The starting design was a nanobody against a DUF3775 domain-containing protein from Pseudomonadota. It sat with all three complementarity-determining regions (CDRs) on a patch of helices and loops. All structures and outcomes here were computed, so statements about binding are predictions rather than measurements.

Target sequence: MLDISNAKIAQVIMLSREGKMAEGQLHGFIANLNEDEQASLVAVMWIGREDFDPEDLAEAKRTALAEASAPTEEYLSNQPLLADYLESGLDALGVDVTEAEADVMRR

Starting design: EVQLVESGGGLVQPGGSLRLSCAASGFSISLYRMSWVRQAPGKGLEWIGRITLGGKVKYNPSLKSLVTISRDNSKNTLYLQMNSLRAEDTATYYCAKSNVYDISPDSIDDLDYWGQGTTVTVSS

This is the structural model for those sequences.
């Protein structure tokens, strides 16, 4: 189960696709997520990278929580295909963020 | 400091089996894709396979029936089991760590740290 809302994942995707102009906003947004939200976000990205199967979401979250070599905001904002990985991970998990992405755009 | 130390090489008879180990330090293998690569005398590097953070393994199709990659995260150690060895499997075997940001499952160009290698000789 994801410990992060669809709206927050959609925000990360949108900020990531805006590129360098939004890099500070992306970094700050991820940094302000709590530890469980950050772990869910990393796990979704890893599933999209095909490092974990979607059935192993709980293990991916545990791995993300156990130890990191860098803060989550640095790790994720430096992923060159972050938005693509997140979308692929959500698709593999059967999570549709289309409405959440539309809501983010209206804000 | 990142270090990778391979061990378990040596002389083995054709048809025999061997398990290589790669002890990692300075990083957690649970957070990176890890690969095995070999180099036969006078030849180029040949990718054997890799294991992902989630334990998913992909093999070079030409070697798939001969090798098994596994790991033990609690020991920070990667393994290569080789079976039914032949003279052409004589090589130096390396383990390597992937770059955290630029992952290619079938490329050695994305491997940023390599061990010194362990030599396997298959001799009749």

Numbering is sequential along each chain, not by an antibody scheme, and all edits were to the binder. CDR2 met an acidic target loop, Glu50 to Asp53, through binder Thr52, Leu53, Gly54 and Lys56, joined by Arg33 from CDR1. Also in CDR1, Leu31 rested against target Glu67, while Val100 and Tyr101 of CDR3 lay on target Tyr75. Each variant was made from and compared with the baseline, the best design up to that point.

## Variant 1

Proline in place of Arg33 was paired with aspartate in place of Tyr101. The arginine had formed a salt bridge with target Asp51 and a hydrogen bond to the backbone of target Arg49; the tyrosine had touched target Tyr75 and Asn78. The pair was predicted to weaken binding greatly. No reliable pose emerged, but proline could supply neither of arginine's polar interactions.

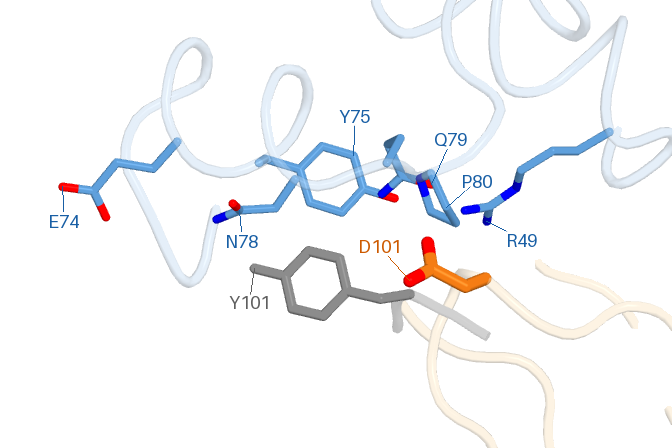
Aspartate (orange) in place of Tyr101 (gray), laid onto the earlier pose, with target Tyr75, Asn78 and Pro80 (blue). Each close-up shows one of several predicted models, with close polar atoms joined by dashes; only those that persist from model to model count as bonds in the text.

## Variant 2

Proline went in place of Leu53, which had packed against target Trp46, Asp51 and Phe52. This was predicted to weaken binding. Although binder Ser28 and Ser30 gained hydrogen bonds to target Glu67, the shorter proline no longer reached Phe52, a loss that may have gone uncompensated in this background.

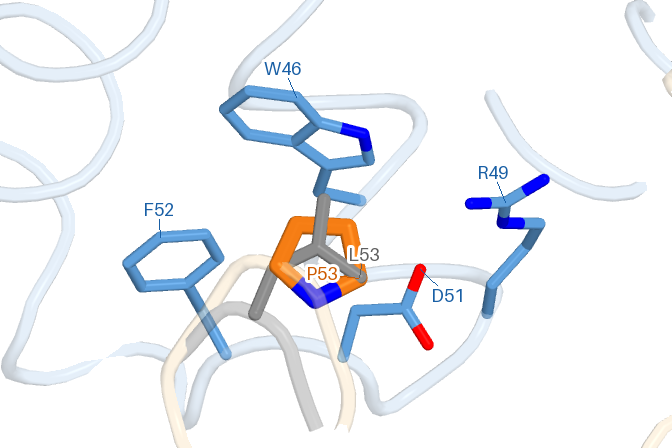
Proline in place of Leu53, with target Trp46, Asp51 and Phe52.

## Variant 3

This variant had methionine in place of Leu31 and glutamine in place of Val100, which had touched target Glu67 and Tyr75, respectively. Together they were predicted to strengthen binding, and both entered the baseline. The old contacts survived, while Met31 also reached target Trp46 and the Gln100 backbone hydrogen-bonded to target Gln79. Methionine's long, flexible side chain plausibly suited the aromatic surface, but neither edit was isolated here.

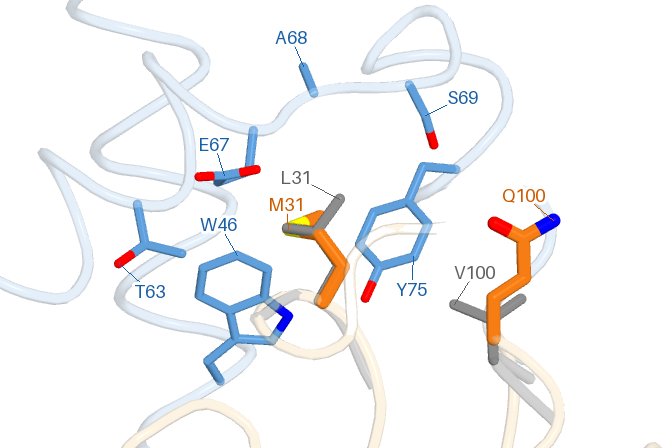
Methionine in place of Leu31 and glutamine in place of Val100, with target Trp46, Glu67 and Tyr75.

## Variant 4

Asparagine in place of Thr52 accompanied glutamate in place of Tyr101. The threonine had hydrogen-bonded to the backbone of target Asp51, and the tyrosine had lain on target Tyr75 and Asn78. Binding was predicted to weaken sharply. Asn52 bonded instead to the backbone of target Glu50, while binder Lys56 lost that bond and its contact with target Phe52. Glu101 touched target Asn78 and Pro80. Disturbed hydrogen bonding, the missing ring or both could have been responsible.

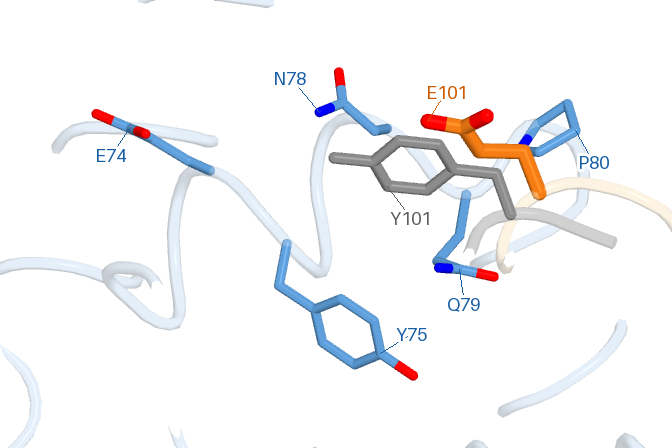
Glutamate in place of Tyr101, with target Tyr75, Asn78 and Pro80.

## Variant 5

The edits were aspartate in place of Arg33, the partner of target Asp51, and alanine in place of Tyr101, which had touched target Tyr75 and Asn78. They were predicted to weaken binding greatly. Asp33 put a negative charge beside Asp51, probably turning attraction into repulsion, and Ala101 only grazed target Gln79.

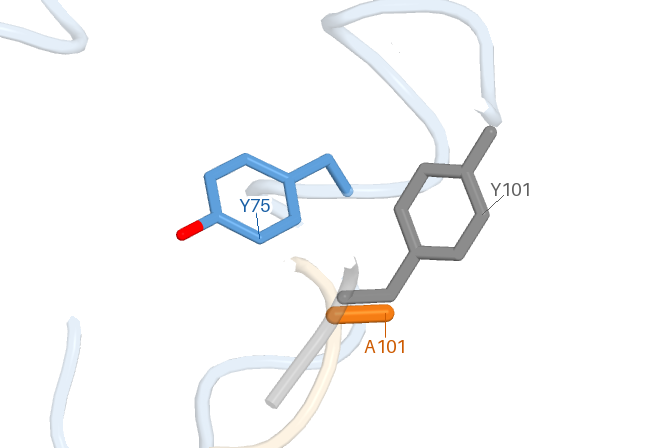
Alanine in place of Tyr101, with target Tyr75 and the old binder laid onto the new pose.

## Variant 6

Lysine went in place of Gly54, which had shared a backbone-to-backbone hydrogen bond with target Asp51, and serine in place of Tyr101, the neighbor of target Tyr75 and Asn78. Much weaker binding was predicted. In a shifted pose, Lys54 formed a salt bridge with target Asp56 and Ser101 met target Pro80. Binder positions 52, 54 and 56 all lost their hydrogen bonds to the target backbone, which the new contacts apparently could not offset.

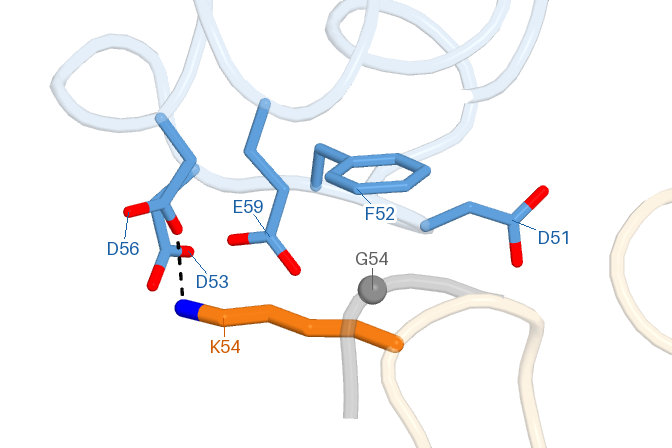
Lysine in place of Gly54, with target Asp51, Phe52 and Asp56.

## Variant 7

Alanine was put in place of Ser30, a CDR1 residue hydrogen-bonded to target Glu67. Predicted binding was essentially unchanged, and the baseline kept serine. Alanine still packed against Glu67, suggesting that the hydrogen bond added little.

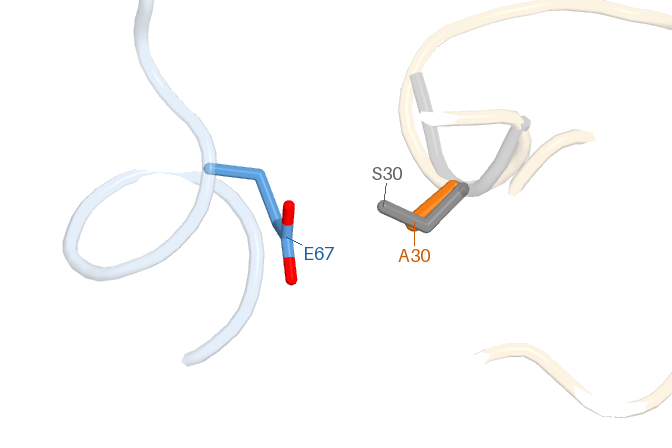
Alanine in place of Ser30, with target Glu67.

## Variant 8

Proline in place of Leu53 was tried again, now alongside binder Met31 and Gln100. The leucine had still touched target Trp46, Asp51 and Phe52. The edit was predicted to strengthen binding and was carried forward.

Proline again kept only Trp46 and Asp51, but binder Met31 gained packing against target Ala68 and Tyr75, and its backbone hydrogen-bonded to the latter. Binder Lys56 stopped packing against target Asp53, and binder Tyr101 left Tyr75. The compact proline may have let methionine settle more closely onto the target, which would explain why one edit fared differently in two backgrounds.

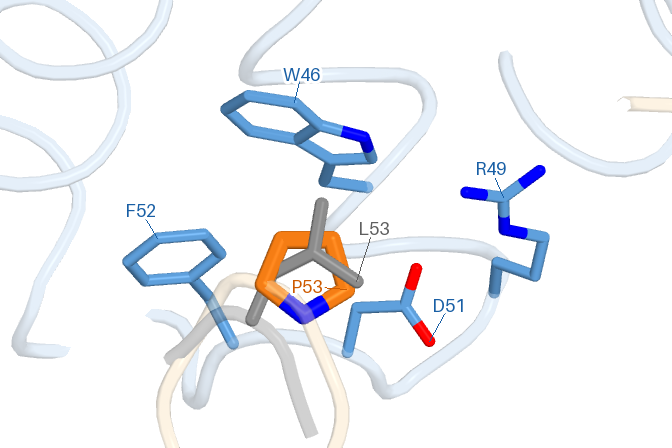
Proline in place of Leu53, with target Trp46, Arg49, Asp51 and Phe52.

## Variant 9

Glycine went in place of Ser30, which by now only brushed target Trp46, Thr63 and Glu67. The edit was predicted to leave binding about the same and was not kept. Glycine was similarly peripheral, and small contact changes elsewhere seemed to balance out.

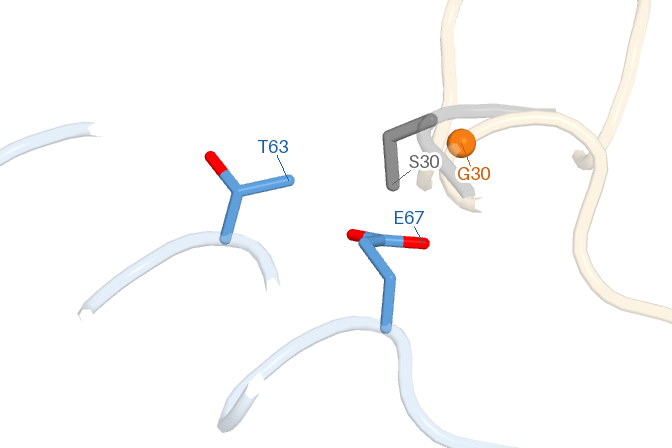
Glycine in place of Ser30, with target Thr63 and Glu67.

## Variant 10

Leucine was put in place of Met31, which had contacted target Trp46, Glu67, Ala68 and Tyr75. This reversion was predicted to weaken binding greatly. Leucine retained the backbone hydrogen bond to Tyr75 and lost only the packing against it. Its branched side chain probably lacked methionine's reach, although one lost contact hardly explained so large an effect.

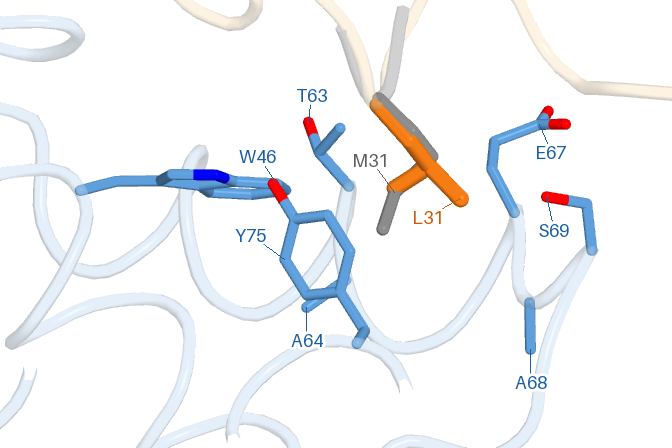
Leucine in place of Met31, with target Trp46, Glu67, Ala68 and Tyr75.

## Variant 11

Phenylalanine went in place of Met31, which had lain among target Trp46, Glu67, Ala68 and Tyr75. Binding was predicted to weaken. Phe31 kept all those contacts and added target Ala64, so the contacts did not explain the result; a rigid ring may have fitted less comfortably.

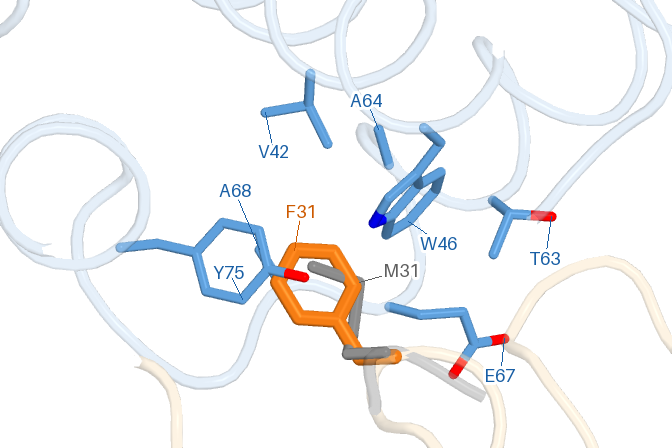
Phenylalanine in place of Met31, with target Trp46, Ala64 and Tyr75.

## Variant 12

Lysine in place of Gly54 was combined with threonine in place of Tyr101. The glycine had bonded to the backbone of target Asp51, and the tyrosine now rested on target Asn78 and Pro80. The combination was predicted to weaken binding severely. With no dependable pose, the loss could not be traced to particular contacts.

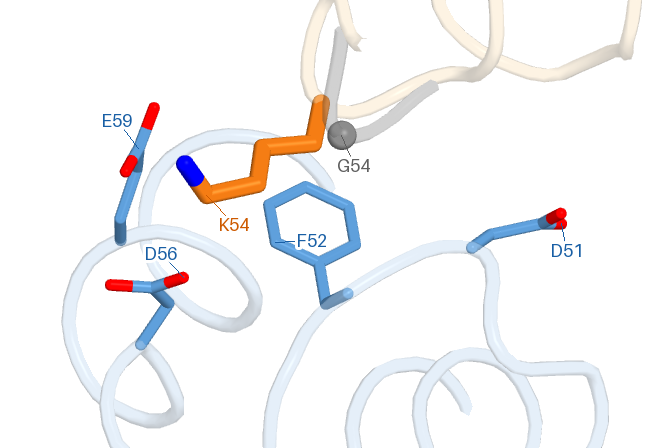
Lysine in place of Gly54, with target Asp51, Phe52 and Asp56.

## Variant 13

This variant carried tyrosine in place of Met31, which had spanned target Trp46 and Tyr75, and lysine in place of Arg33, which had engaged target Arg49 and Asp51. The edits were predicted to weaken binding. Tyr31 made the same contacts as phenylalanine had. Lys33 preserved the Asp51 salt bridge but not the hydrogen bond to the Arg49 backbone. Either the ring or that missing bond could have contributed.

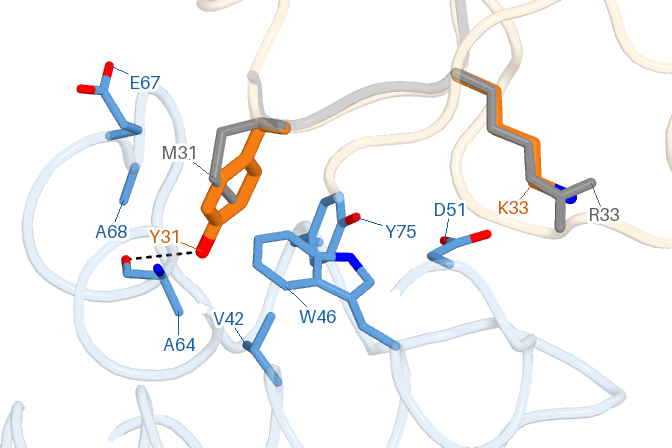
Tyrosine in place of Met31 and lysine in place of Arg33, with target Trp46, Asp51 and Tyr75.

## Variant 14

Valine went in place of Thr52, which had packed against target Asp51 and hydrogen-bonded to its backbone. Weaker binding was predicted. Valine, similar in shape but lacking a hydroxyl, kept the packing and lost the bond, which suggested that the hydroxyl mattered.

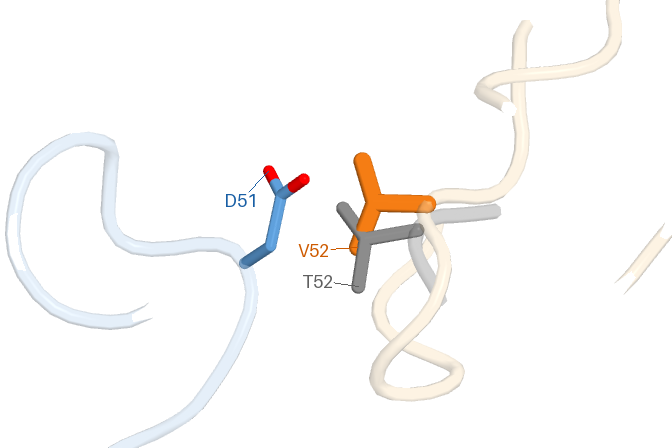
Valine in place of Thr52, with target Asp51.

## Variant 15

Threonine was put in place of Gly55, a CDR2 residue in marginal contact with target Asp51. It was predicted to weaken binding. Thr55 made no consistent target contact, while binder Lys56 gained packing against Asp51. These contacts offered no clear cause, though glycine's flexibility may have suited the turn.

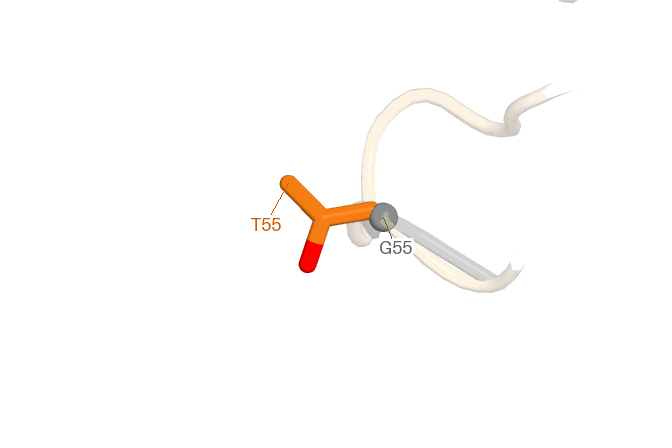
Threonine in place of Gly55, with no target residue near enough to be drawn.

## Variant 16

The sole edit was valine in place of Gly54, the backbone partner of target Asp51. It was predicted to weaken binding greatly, and no reliable pose was found. Glycine probably allowed a close approach or backbone shape that larger residues could not, consistent with both lysine variants.

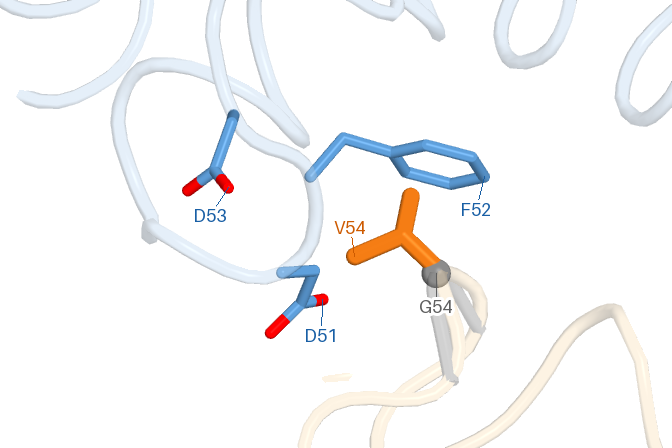
Valine in place of Gly54, laid onto the earlier pose, with target Asp51, Phe52 and Asp53.

## Variant 17

Glycine went in place of Ile103, which had lightly touched target Pro80 from CDR3. Predicted binding held roughly steady, and isoleucine was retained. Gly103 made no stable contact, binder Gln100 lost target Tyr75 and Gln79, and binder Tyr101 lost target Asn78. Those particular contacts therefore seemed to contribute little.

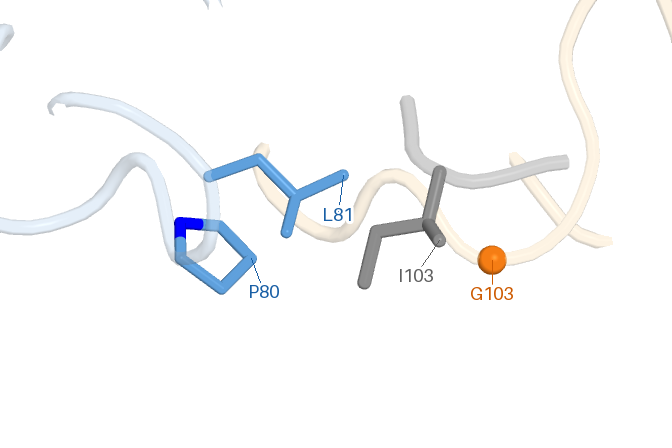
Glycine in place of Ile103, with target Pro80 and Leu81.

## Variant 18

Phenylalanine in place of Pro53 came with serine in place of Tyr101. The proline had touched target Trp46 and Asp51, and the tyrosine target Asn78 and Pro80. Binding was predicted to weaken sharply. No trustworthy pose was available to distinguish crowding in CDR2 from lost packing in CDR3.

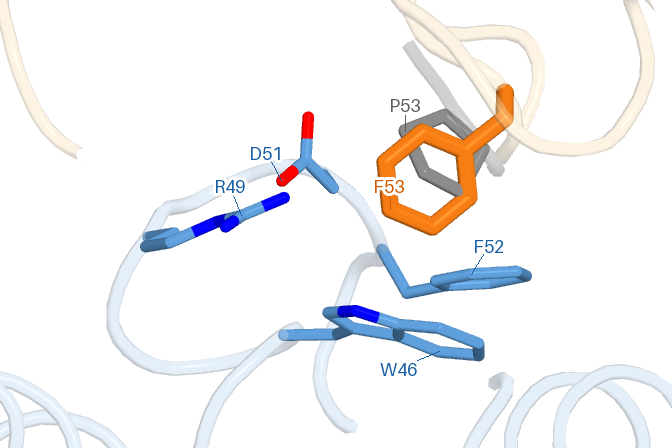
Phenylalanine in place of Pro53, with target Trp46, Asp51 and Phe52.

## Variant 19

Tryptophan went in place of Met31, which had touched target Trp46, Glu67, Ala68 and Tyr75, and histidine in place of Arg33, the partner of target Arg49 and Asp51. The pair was predicted to weaken binding. Trp31 reached target Val42, Thr63 and Ala64 but left Glu67, to which binder Ser28 also lost its hydrogen bond. His33 offered only a hydrogen bond to Asp51. Excess bulk or the missing salt bridge may have outweighed the gains.

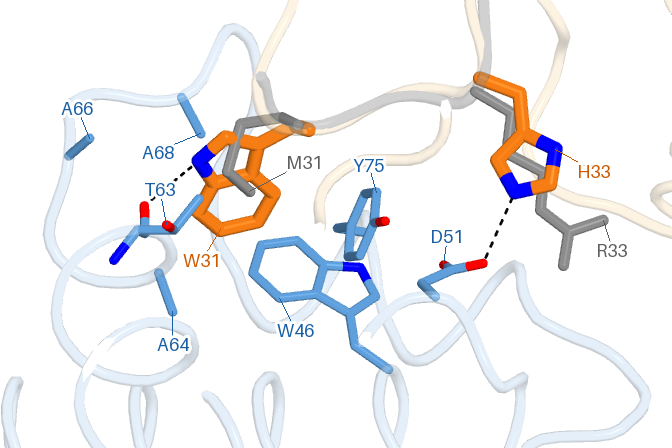
Tryptophan in place of Met31 and histidine in place of Arg33, with target Trp46, Asp51, Thr63 and Tyr75.

## The resulting design

The best design was variant 8, with methionine in place of Leu31, proline in place of Leu53 and glutamine in place of Val100. Together these edits were predicted to strengthen binding greatly over the start, and the interface was modelled with confidence.

Final sequence: EVQLVESGGGLVQPGGSLRLSCAASGFSISMYRMSWVRQAPGKGLEWIGRITPGGKVKYNPSLKSLVTISRDNSKNTLYLQMNSLRAEDTATYYCAKSNQYDISPDSIDDLDYWGQGTTVTVSS

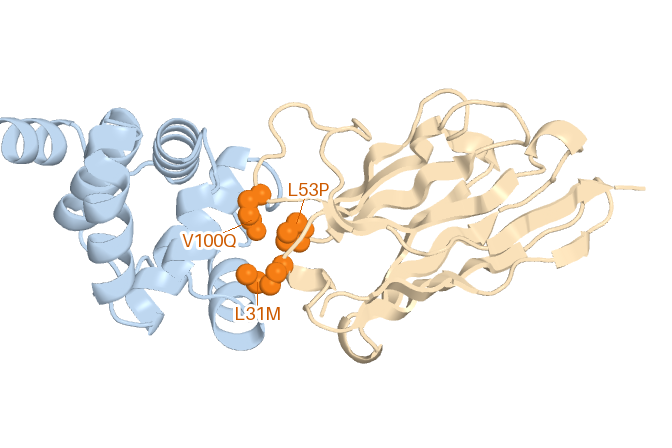
The whole final complex, with the target pale blue, the binder pale orange and side chains that differ from the start as orange spheres.

The predictions favored a binder that held the target's acidic loop by both backbone and charge. On the binder, this meant a hydroxyl at Thr52, no side chain at Gly54, and positive Arg33 and Lys56 facing target Asp51 and Asp53, respectively. They also favored flexible, unbranched Met31 against target Trp46 and Tyr75, with compact Pro53 helping only once Met31 and Gln100 were present. Binder Tyr101 appeared worth keeping, since every variant lacking it fared far worse, though neither it nor Arg33 was edited alone. Binder positions 30 and 103 tolerated smaller residues. The predictions argued against leucine or aromatic rings at binder position 31, side chains at 54 or 55, and negative charge beside target Asp51.